# Antibody variants against translation initiation factor 1A

The target is translation initiation factor 1A from Saccharolobus islandicus: MPKKDRAQEAPSRDVPKPEEGQTICVVKKMLGGDHLVVLCMDGKERLARIPGKIRKKMWMREGDVVLVGIWDFQPNRCDILYKYGNDEIKRLVNENIISREVIDQLRG

The starting Fv, with its heavy chain (HC) and light chain (LC) each numbered sequentially: VH: QVQLVQSGAEVKKPGASVKVSCKASGYTFTDFDLNWMRQAPGQGLEWMGWIVPEARYATYADKFQGRVTFTLDTSISTAYMELSRLRSDDTAVYYCARILEGEPGRTSALGIWGQGTLVTVSS VL: DVVMTQSPLSLPVTLGQPASISCRSSQSLVSSNGKNFLHWYLQKPGQSPQLLIYLASKRASGVPDRFSGSGSGTDFTLKISRVEAEDVGVYYCMQSFLNPYTFGQGTKLEIK

The two are predicted to dock like this:
Amino acid sequence: MPKKDRAQEAPSRDVPKPEEGQTICVVKKMLGGDHLVVLCMDGKERLARIPGKIRKKMWMREGDVVLVGIWDFQPNRCDILYKYGNDEIKRLVNENIISREVIDQLRG
Amino acid sequence: QVQLVQSGAEVKKPGASVKVSCKASGYTFTDFDLNWMRQAPGQGLEWMGWIVPEARYATYADKFQGRVTFTLDTSISTAYMELSRLRSDDTAVYYCARILEGEPGRTSALGIWGQGTLVTVSS
Amino acid sequence: DVVMTQSPLSLPVTLGQPASISCRSSQSLVSSNGKNFLHWYLQKPGQSPQLLIYLASKRASGVPDRFSGSGSGTDFTLKISRVEAEDVGVYYCMQSFLNPYTFGQGTKLEIK
């Protein structure tokens, strides 16, 4: 039987969704340090930065689905804001925020 | 004073490679992205790609993917563009340009341009 | 690729008269934060391009106030209120919103 992880099925809070200046991307390549390459749902490849405060709490790998904040004056650059878990991805798909087809295309 | 100084003109045969340098001065080299463009004689401007020195990451226009490589030597504040398997239609002036320090910050417009490097490809 | 279309391609102007150059993009250049990633450059004869206007309407440092930019989305305009002899050259619009970055064909401004 599943462990105490079942107790974590209480109604979750809203999954973070893209606001103005934000989009959803897939991690394509780890560059080392605090940089990585993402491919976003608008079809754009971006150079992403993991903000220092978040770096200690975030384990990133290729194929992860992330929320990013696009830089105001360099739209090919972004900051990682959030990493979605599998259940959260399912909710984004069910709410039509991003399609499974698009995620699969971004993942390659 | 902020300045980008490029290497001198080159004459190449088809099939060869060329490596153009772009030496930066007057600013912190790793703080600003560099872009590469070219302009064939009597023609408009064509973007080739950009490189982010801080991340050592380059993006190339699809047209040049597989033939162009951007590299850096941060110890001498110098960027390089190497174009391989040259053809006569690669004859152009090649430019490096730094992104703008605008208001309120760094902006993807091309604020500082090198003087250009003529590359002539002829048999 | 985003196609940038300039008009006119040739612009003869009498000294002291206004000039206007249009740039149209095949796709919107407005980001989700409302900024237009459209820039204007002047290439004087024998020189490298120099930035005039960035983000559609902001003048670069040292650019005279007779130059102004306007527009949003897909339609952009560069205006020169009173053309001077030093304004001769080729004007390019450029978008930096979508890869690859693309330039218009250029507008050659000449004095009649």

Every structure here is predicted, and every binding outcome is computed from those structures rather than measured.

## LC Phe37Asn and Phe97Leu

In the starting antibody, our first baseline, LC Phe37 rests against target Phe73 and Pro75. LC Phe97 also covers Pro75, and its backbone hydrogen-bonds to target Lys44. Replacing both is predicted to be severely damaging. No reliable complex emerges, perhaps because this nonpolar target loop loses two aromatic partners.

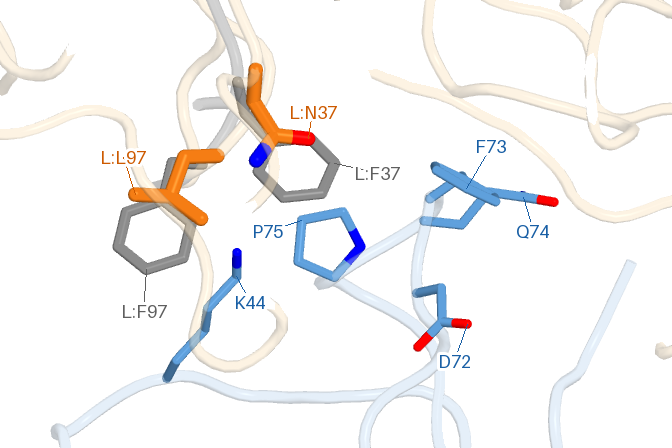
LC Phe37Asn and Phe97Leu near target Lys44, Phe73 and Pro75, with old side chains gray, new ones orange and target residues blue. Only one of the repeated predictions is pictured each time, with dashes for its possible hydrogen bonds; only those that persist from model to model count as bonds in the text.

## HC Pro104Gly and Arg106Thr, LC Asn33Lys

HC Pro104 lies against target Phe73, HC Arg106 grazes target Phe73 and Gln74, and LC Asn33 hydrogen-bonds to target Asp72. The design comes out far behind in the prediction. Its placement is uncertain; glycine may loosen CDR-H3, but no single replacement can be blamed.

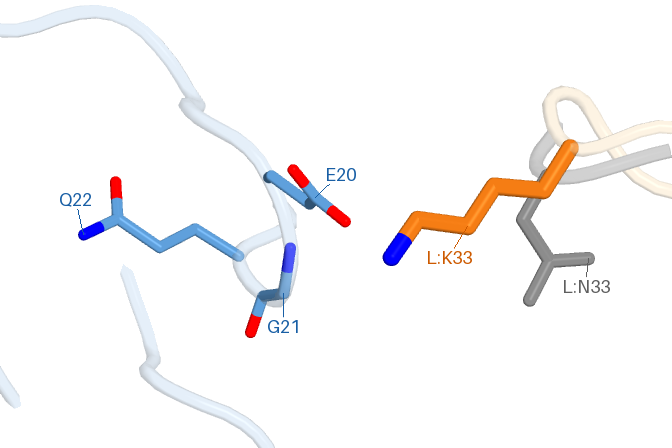
LC Asn33Lys with target Glu20, Gly21 and Gln22, the old binder overlaid on the new pose.

## HC Arg106Asn and Ser108Asn, LC Leu98Asp

Near the lightly engaged HC Arg106, HC Ser108 shares a backbone hydrogen bond with target Phe73. LC Leu98 leans on target Lys44. These replacements are predicted to be tolerated, with no clear gain, so the baseline stays.

HC Asn108 keeps the bond and adds contact with target Gln74, while LC Asp98 forms a salt bridge with Lys44. Losses may offset this: LC Phe97 leaves target Pro75, and LC Tyr101 loses its bond to target Asn76.

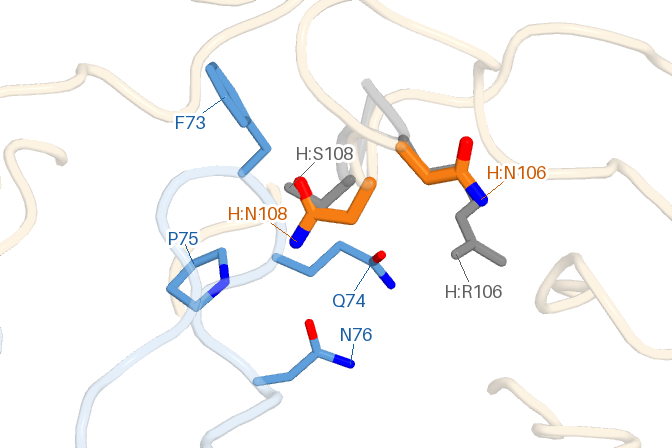
HC Arg106Asn and Ser108Asn beside target Phe73 through Asn76.

## HC Ile99Thr, LC Ser32Asn and Tyr101Asn

HC Ile99 only brushes target Gln74. LC Ser32 hydrogen-bonds to the target's Gly21 backbone, and LC Tyr101 to its Asn76. The predicted effect is strongly negative. There are no dependable new contacts to inspect, though asparagine may be too short to stand in for tyrosine.

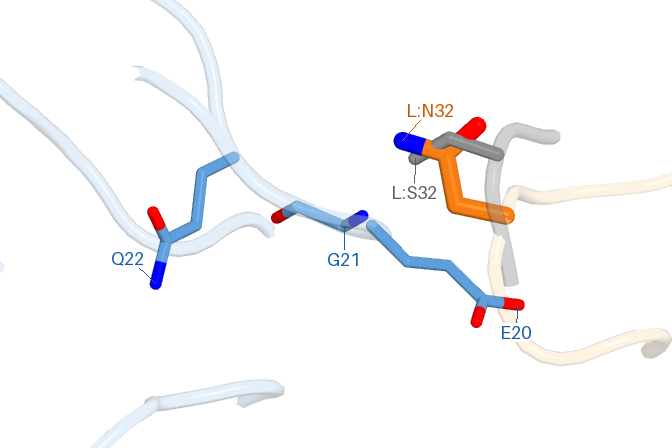
LC Ser32Asn near target Glu20, Gly21 and Gln22.

## HC Tyr57Met and Thr107Ile, LC Phe97Ile

HC Tyr57 spans Leu31, Val37 and Leu47 on the target's strands and hydrogen-bonds to its Glu45. HC Thr107 meets target Phe73, and LC Phe97 target Pro75. By the model, this design is much less likely to bind, and it finds no convincing orientation. One possible reason is that methionine offers neither tyrosine's flat face nor its hydroxyl.

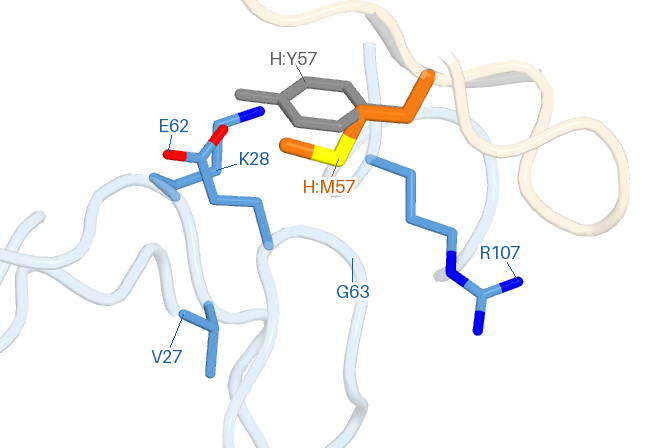
HC Tyr57Met with target Val27, Lys28 and Glu62, the old binder overlaid on the new pose.

## HC Arg106Thr and Ser108Thr, LC Phe97Leu

All three original residues border one target loop: HC Arg106 and Ser108 at Phe73, LC Phe97 at Pro75. The combination is predicted to be very harmful, leaving the complex poorly defined. Losing the LC ring could matter, as could threonine's branching so close to the HC backbone.

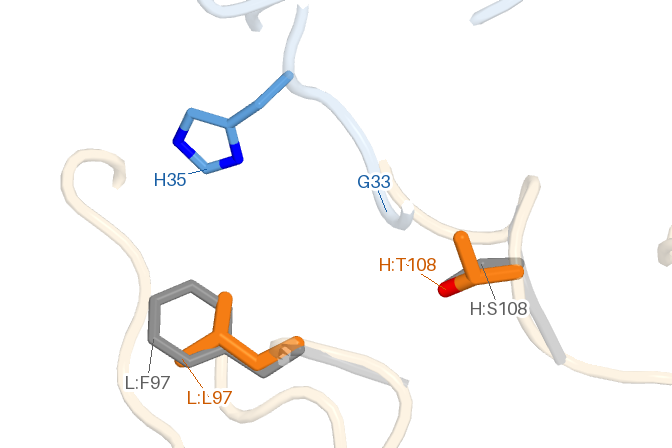
LC Phe97Leu and HC Ser108Thr with target Gly33 and His35, the old binder overlaid on the new pose.

## HC Tyr57Leu, Pro104Ile and Arg106Glu

HC Tyr57 covers the target's nonpolar strand patch, while HC Pro104 and, faintly, HC Arg106 touch target Phe73. In the prediction, this design falls far behind the baseline. No trustworthy arrangement appears, possibly because the strand and loop contacts are disturbed together.

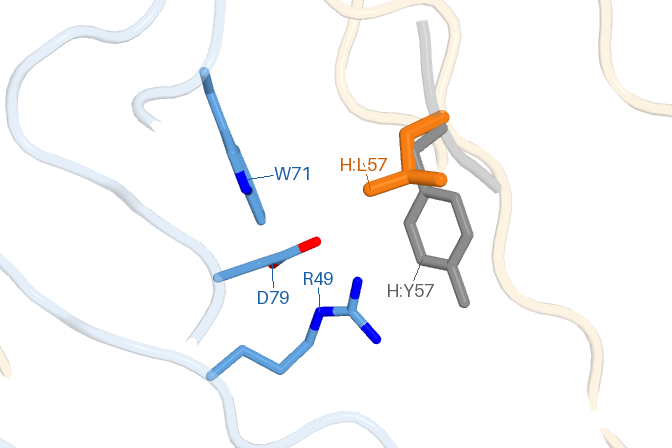
HC Tyr57Leu with target Arg49, Trp71 and Asp79, the old binder overlaid on the new pose.

## HC Ile99Gly and Pro104Gly, LC Lys35Tyr

HC Pro104 and LC Lys35 both contact target Phe73, and HC Ile99 skims target Gln74. The model rates binding as far less likely and cannot place the antibody with confidence. Two added glycines may leave CDR-H3 too flexible, masking whatever the tyrosine does.

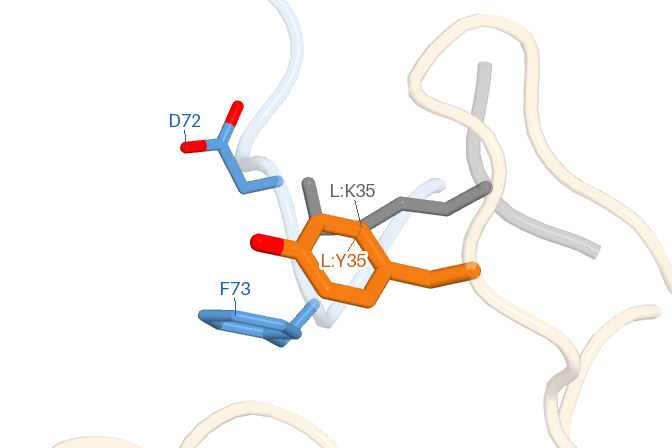
LC Lys35Tyr beside target Asp72 and Phe73.

## HC Trp50Tyr and Glu54Ser, LC Ser32Tyr

HC Trp50 lies against target Arg77, HC Glu54 meets target His35, and LC Ser32 bonds to target Gly21. This set is predicted to be highly damaging. The resulting geometry is unreliable, but shrinking two contact residues while enlarging another could spoil the fit.

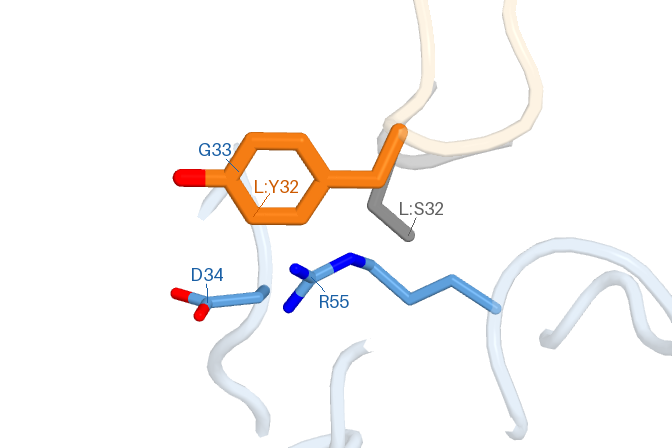
LC Ser32Tyr with target Gly33, Asp34 and Arg55, the old binder overlaid on the new pose.

## HC Gly102Ile, LC Lys35Tyr and Phe97Tyr

HC Gly102 has no consistent partner, LC Lys35 touches target Phe73, and LC Phe97 engages target Lys44 and Pro75. The design comes out ahead in the prediction and becomes the baseline.

HC Ile102 now meets Phe73 as HC Pro104 lets go, and both tyrosines preserve their predecessors' contacts. HC Thr107 gains a hydrogen bond to the Phe73 backbone and HC Asp33 one to target Gln74, although LC Asn33 loses its bond to the target's Asp72 backbone. A snugger nonpolar enclosure for Phe73 may explain the combined gain.

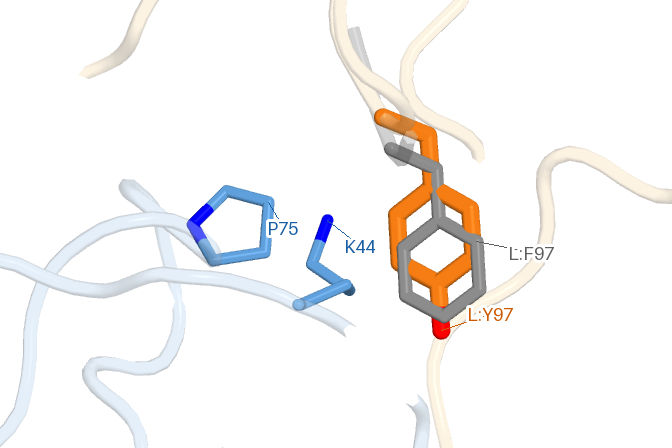
LC Phe97Tyr beside target Lys44 and Pro75.

## HC Val52Glu and Ile99His

HC Val52 sits against target Leu47, while HC Ile99 hardly reaches target Gln74. Against the new baseline, the predicted effect is sharply negative. No credible complex results. Burying a charge beside leucine is probably costly, and histidine might also disturb the base of CDR-H3.

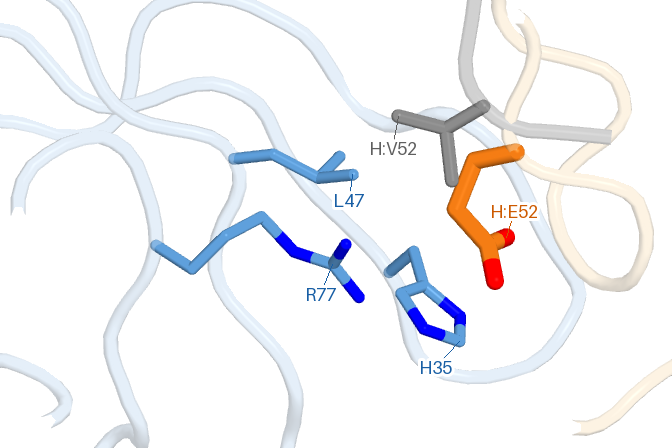
HC Val52Glu with target His35, Leu47 and Arg77.

## HC Asp33Gln and Ser108Asn

HC Asp33 makes a salt bridge with target Arg77 and a hydrogen bond to target Gln74. HC Ser108 pairs backbone to backbone with target Phe73. The replacements are predicted to be highly advantageous, and both join the baseline.

HC Gln33 now hydrogen-bonds to target Asn76, while HC Asn108 nestles against Gln74 and bonds to both Gln74 and Asn76. Amides can both donate and accept hydrogen bonds, so they make natural partners for one another. This network seems to outweigh the old contacts, plus a lost backbone bond from LC Tyr97 to target Lys44.

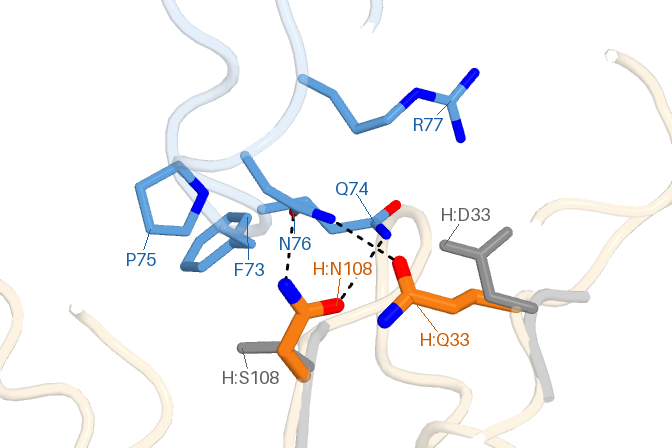
HC Asp33Gln and Ser108Asn beside target Phe73 through Arg77.

## HC Glu54Gln and Asn108Gln, LC Leu98Asp

HC Glu54 rests on target His35, HC Asn108 links target Gln74 and Asn76, and LC Leu98 contacts target Lys44. This design is predicted to be harmful, so the baseline holds.

HC Gln108 keeps the links, LC Asp98 forms a salt bridge with Lys44, and some contacts appear elsewhere. However, HC Gln54 scarcely reaches His35, HC Gln33 and Trp50 release Asn76, and HC Tyr57 loses its bond to target Glu45. Those losses may tip the balance.

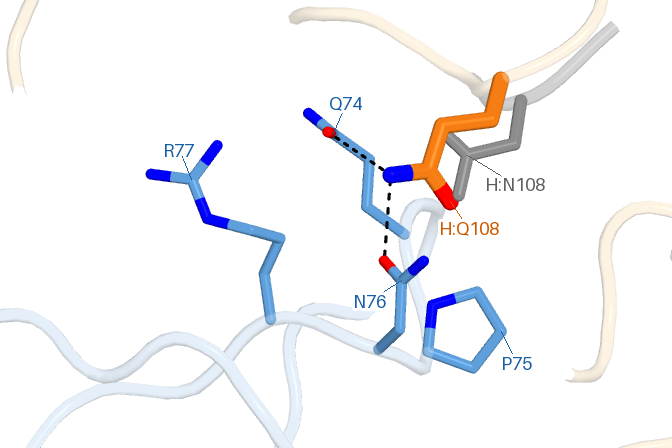
HC Asn108Gln beside target Gln74 through Arg77.

## HC Arg106Asn, LC Asn33Lys and Leu98Asp

HC Arg106 grazes target Phe73 and Gln74, LC Asn33 hydrogen-bonds to target Asp72, and LC Leu98 lies against target Lys44. The trio is predicted to be slightly helpful and is kept.

LC Lys33 contacts target Glu20 and forms a salt bridge with Asp72, which LC Tyr35 now touches too. LC Asp98 meets Lys44 without a salt bridge, LC Tyr97 regains its backbone bond there, and HC Asn106 stays peripheral. Lysine plausibly suits this acidic spot, so its earlier poor showing may reflect the accompanying HC Pro104Gly and Arg106Thr.

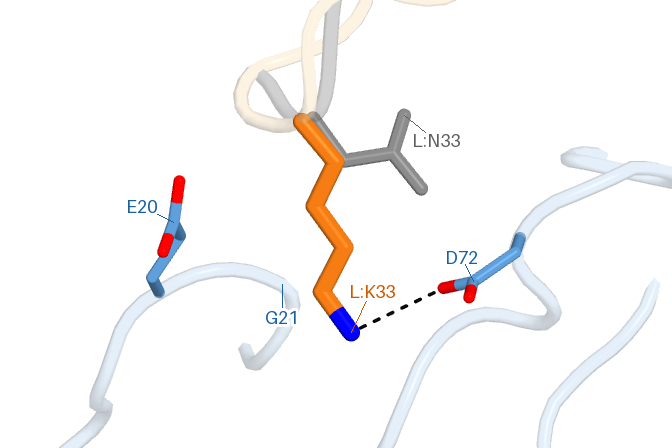
LC Asn33Lys near target Glu20, Gly21 and Asp72.

## The resulting antibody

This last design is the best overall, far ahead of the start in the prediction, with a confidently modelled interface. It carries HC Asp33Gln, Gly102Ile, Arg106Asn and Ser108Asn, plus LC Asn33Lys, Lys35Tyr, Phe97Tyr and Leu98Asp.

Its sequence: VH: QVQLVQSGAEVKKPGASVKVSCKASGYTFTDFQLNWMRQAPGQGLEWMGWIVPEARYATYADKFQGRVTFTLDTSISTAYMELSRLRSDDTAVYYCARILEIEPGNTNALGIWGQGTLVTVSS VL: DVVMTQSPLSLPVTLGQPASISCRSSQSLVSSKGYNFLHWYLQKPGQSPQLLIYLASKRASGVPDRFSGSGSGTDFTLKISRVEAEDVGVYYCMQSYDNPYTFGQGTKLEIK

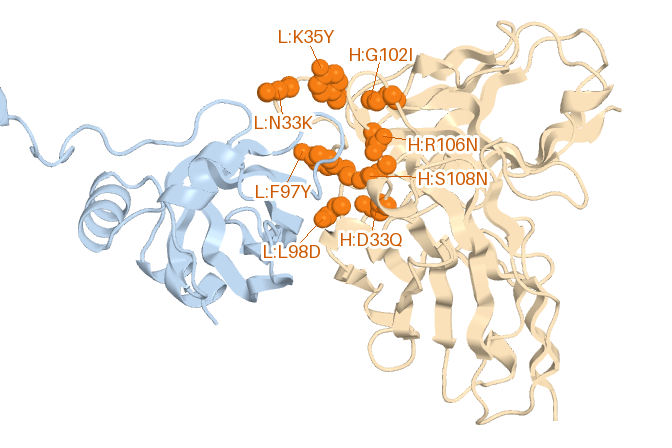
The final complex, with the target pale blue, the binder pale orange and side chains that differ from the start as orange spheres.

## What this target wants

The predictions favor aromatic and nonpolar cover for target Phe73 and Pro75, supplied by HC Ile102 and LC Tyr35, Phe37, Leu55 and Tyr97, with HC Thr107 bonding to the loop's backbone. For target Gln74 and Asn76 they favor amides: HC Gln33 and Asn108 together bring the largest predicted gain.

On the target's strands, the favored designs retain HC Val52, Ala55 and Tyr57 over the nonpolar patch around Leu47, and HC Glu54 against His35. A positive charge at LC 33, facing target Asp72, may add a little.

Designs fare badly in the model when they remove the rings at HC 57 or LC 37, 97 and 101, put a charge at HC 52, enlarge LC Ser32, or replace HC Ile99 or Pro104, which may shape CDR-H3. Those replacements all come in combinations, so each is a suspect rather than a proven cause. Salt bridges alone are a poor guide: neither design that gains one to target Lys44 comes out ahead, and the biggest predicted advance gives up the one to target Arg77.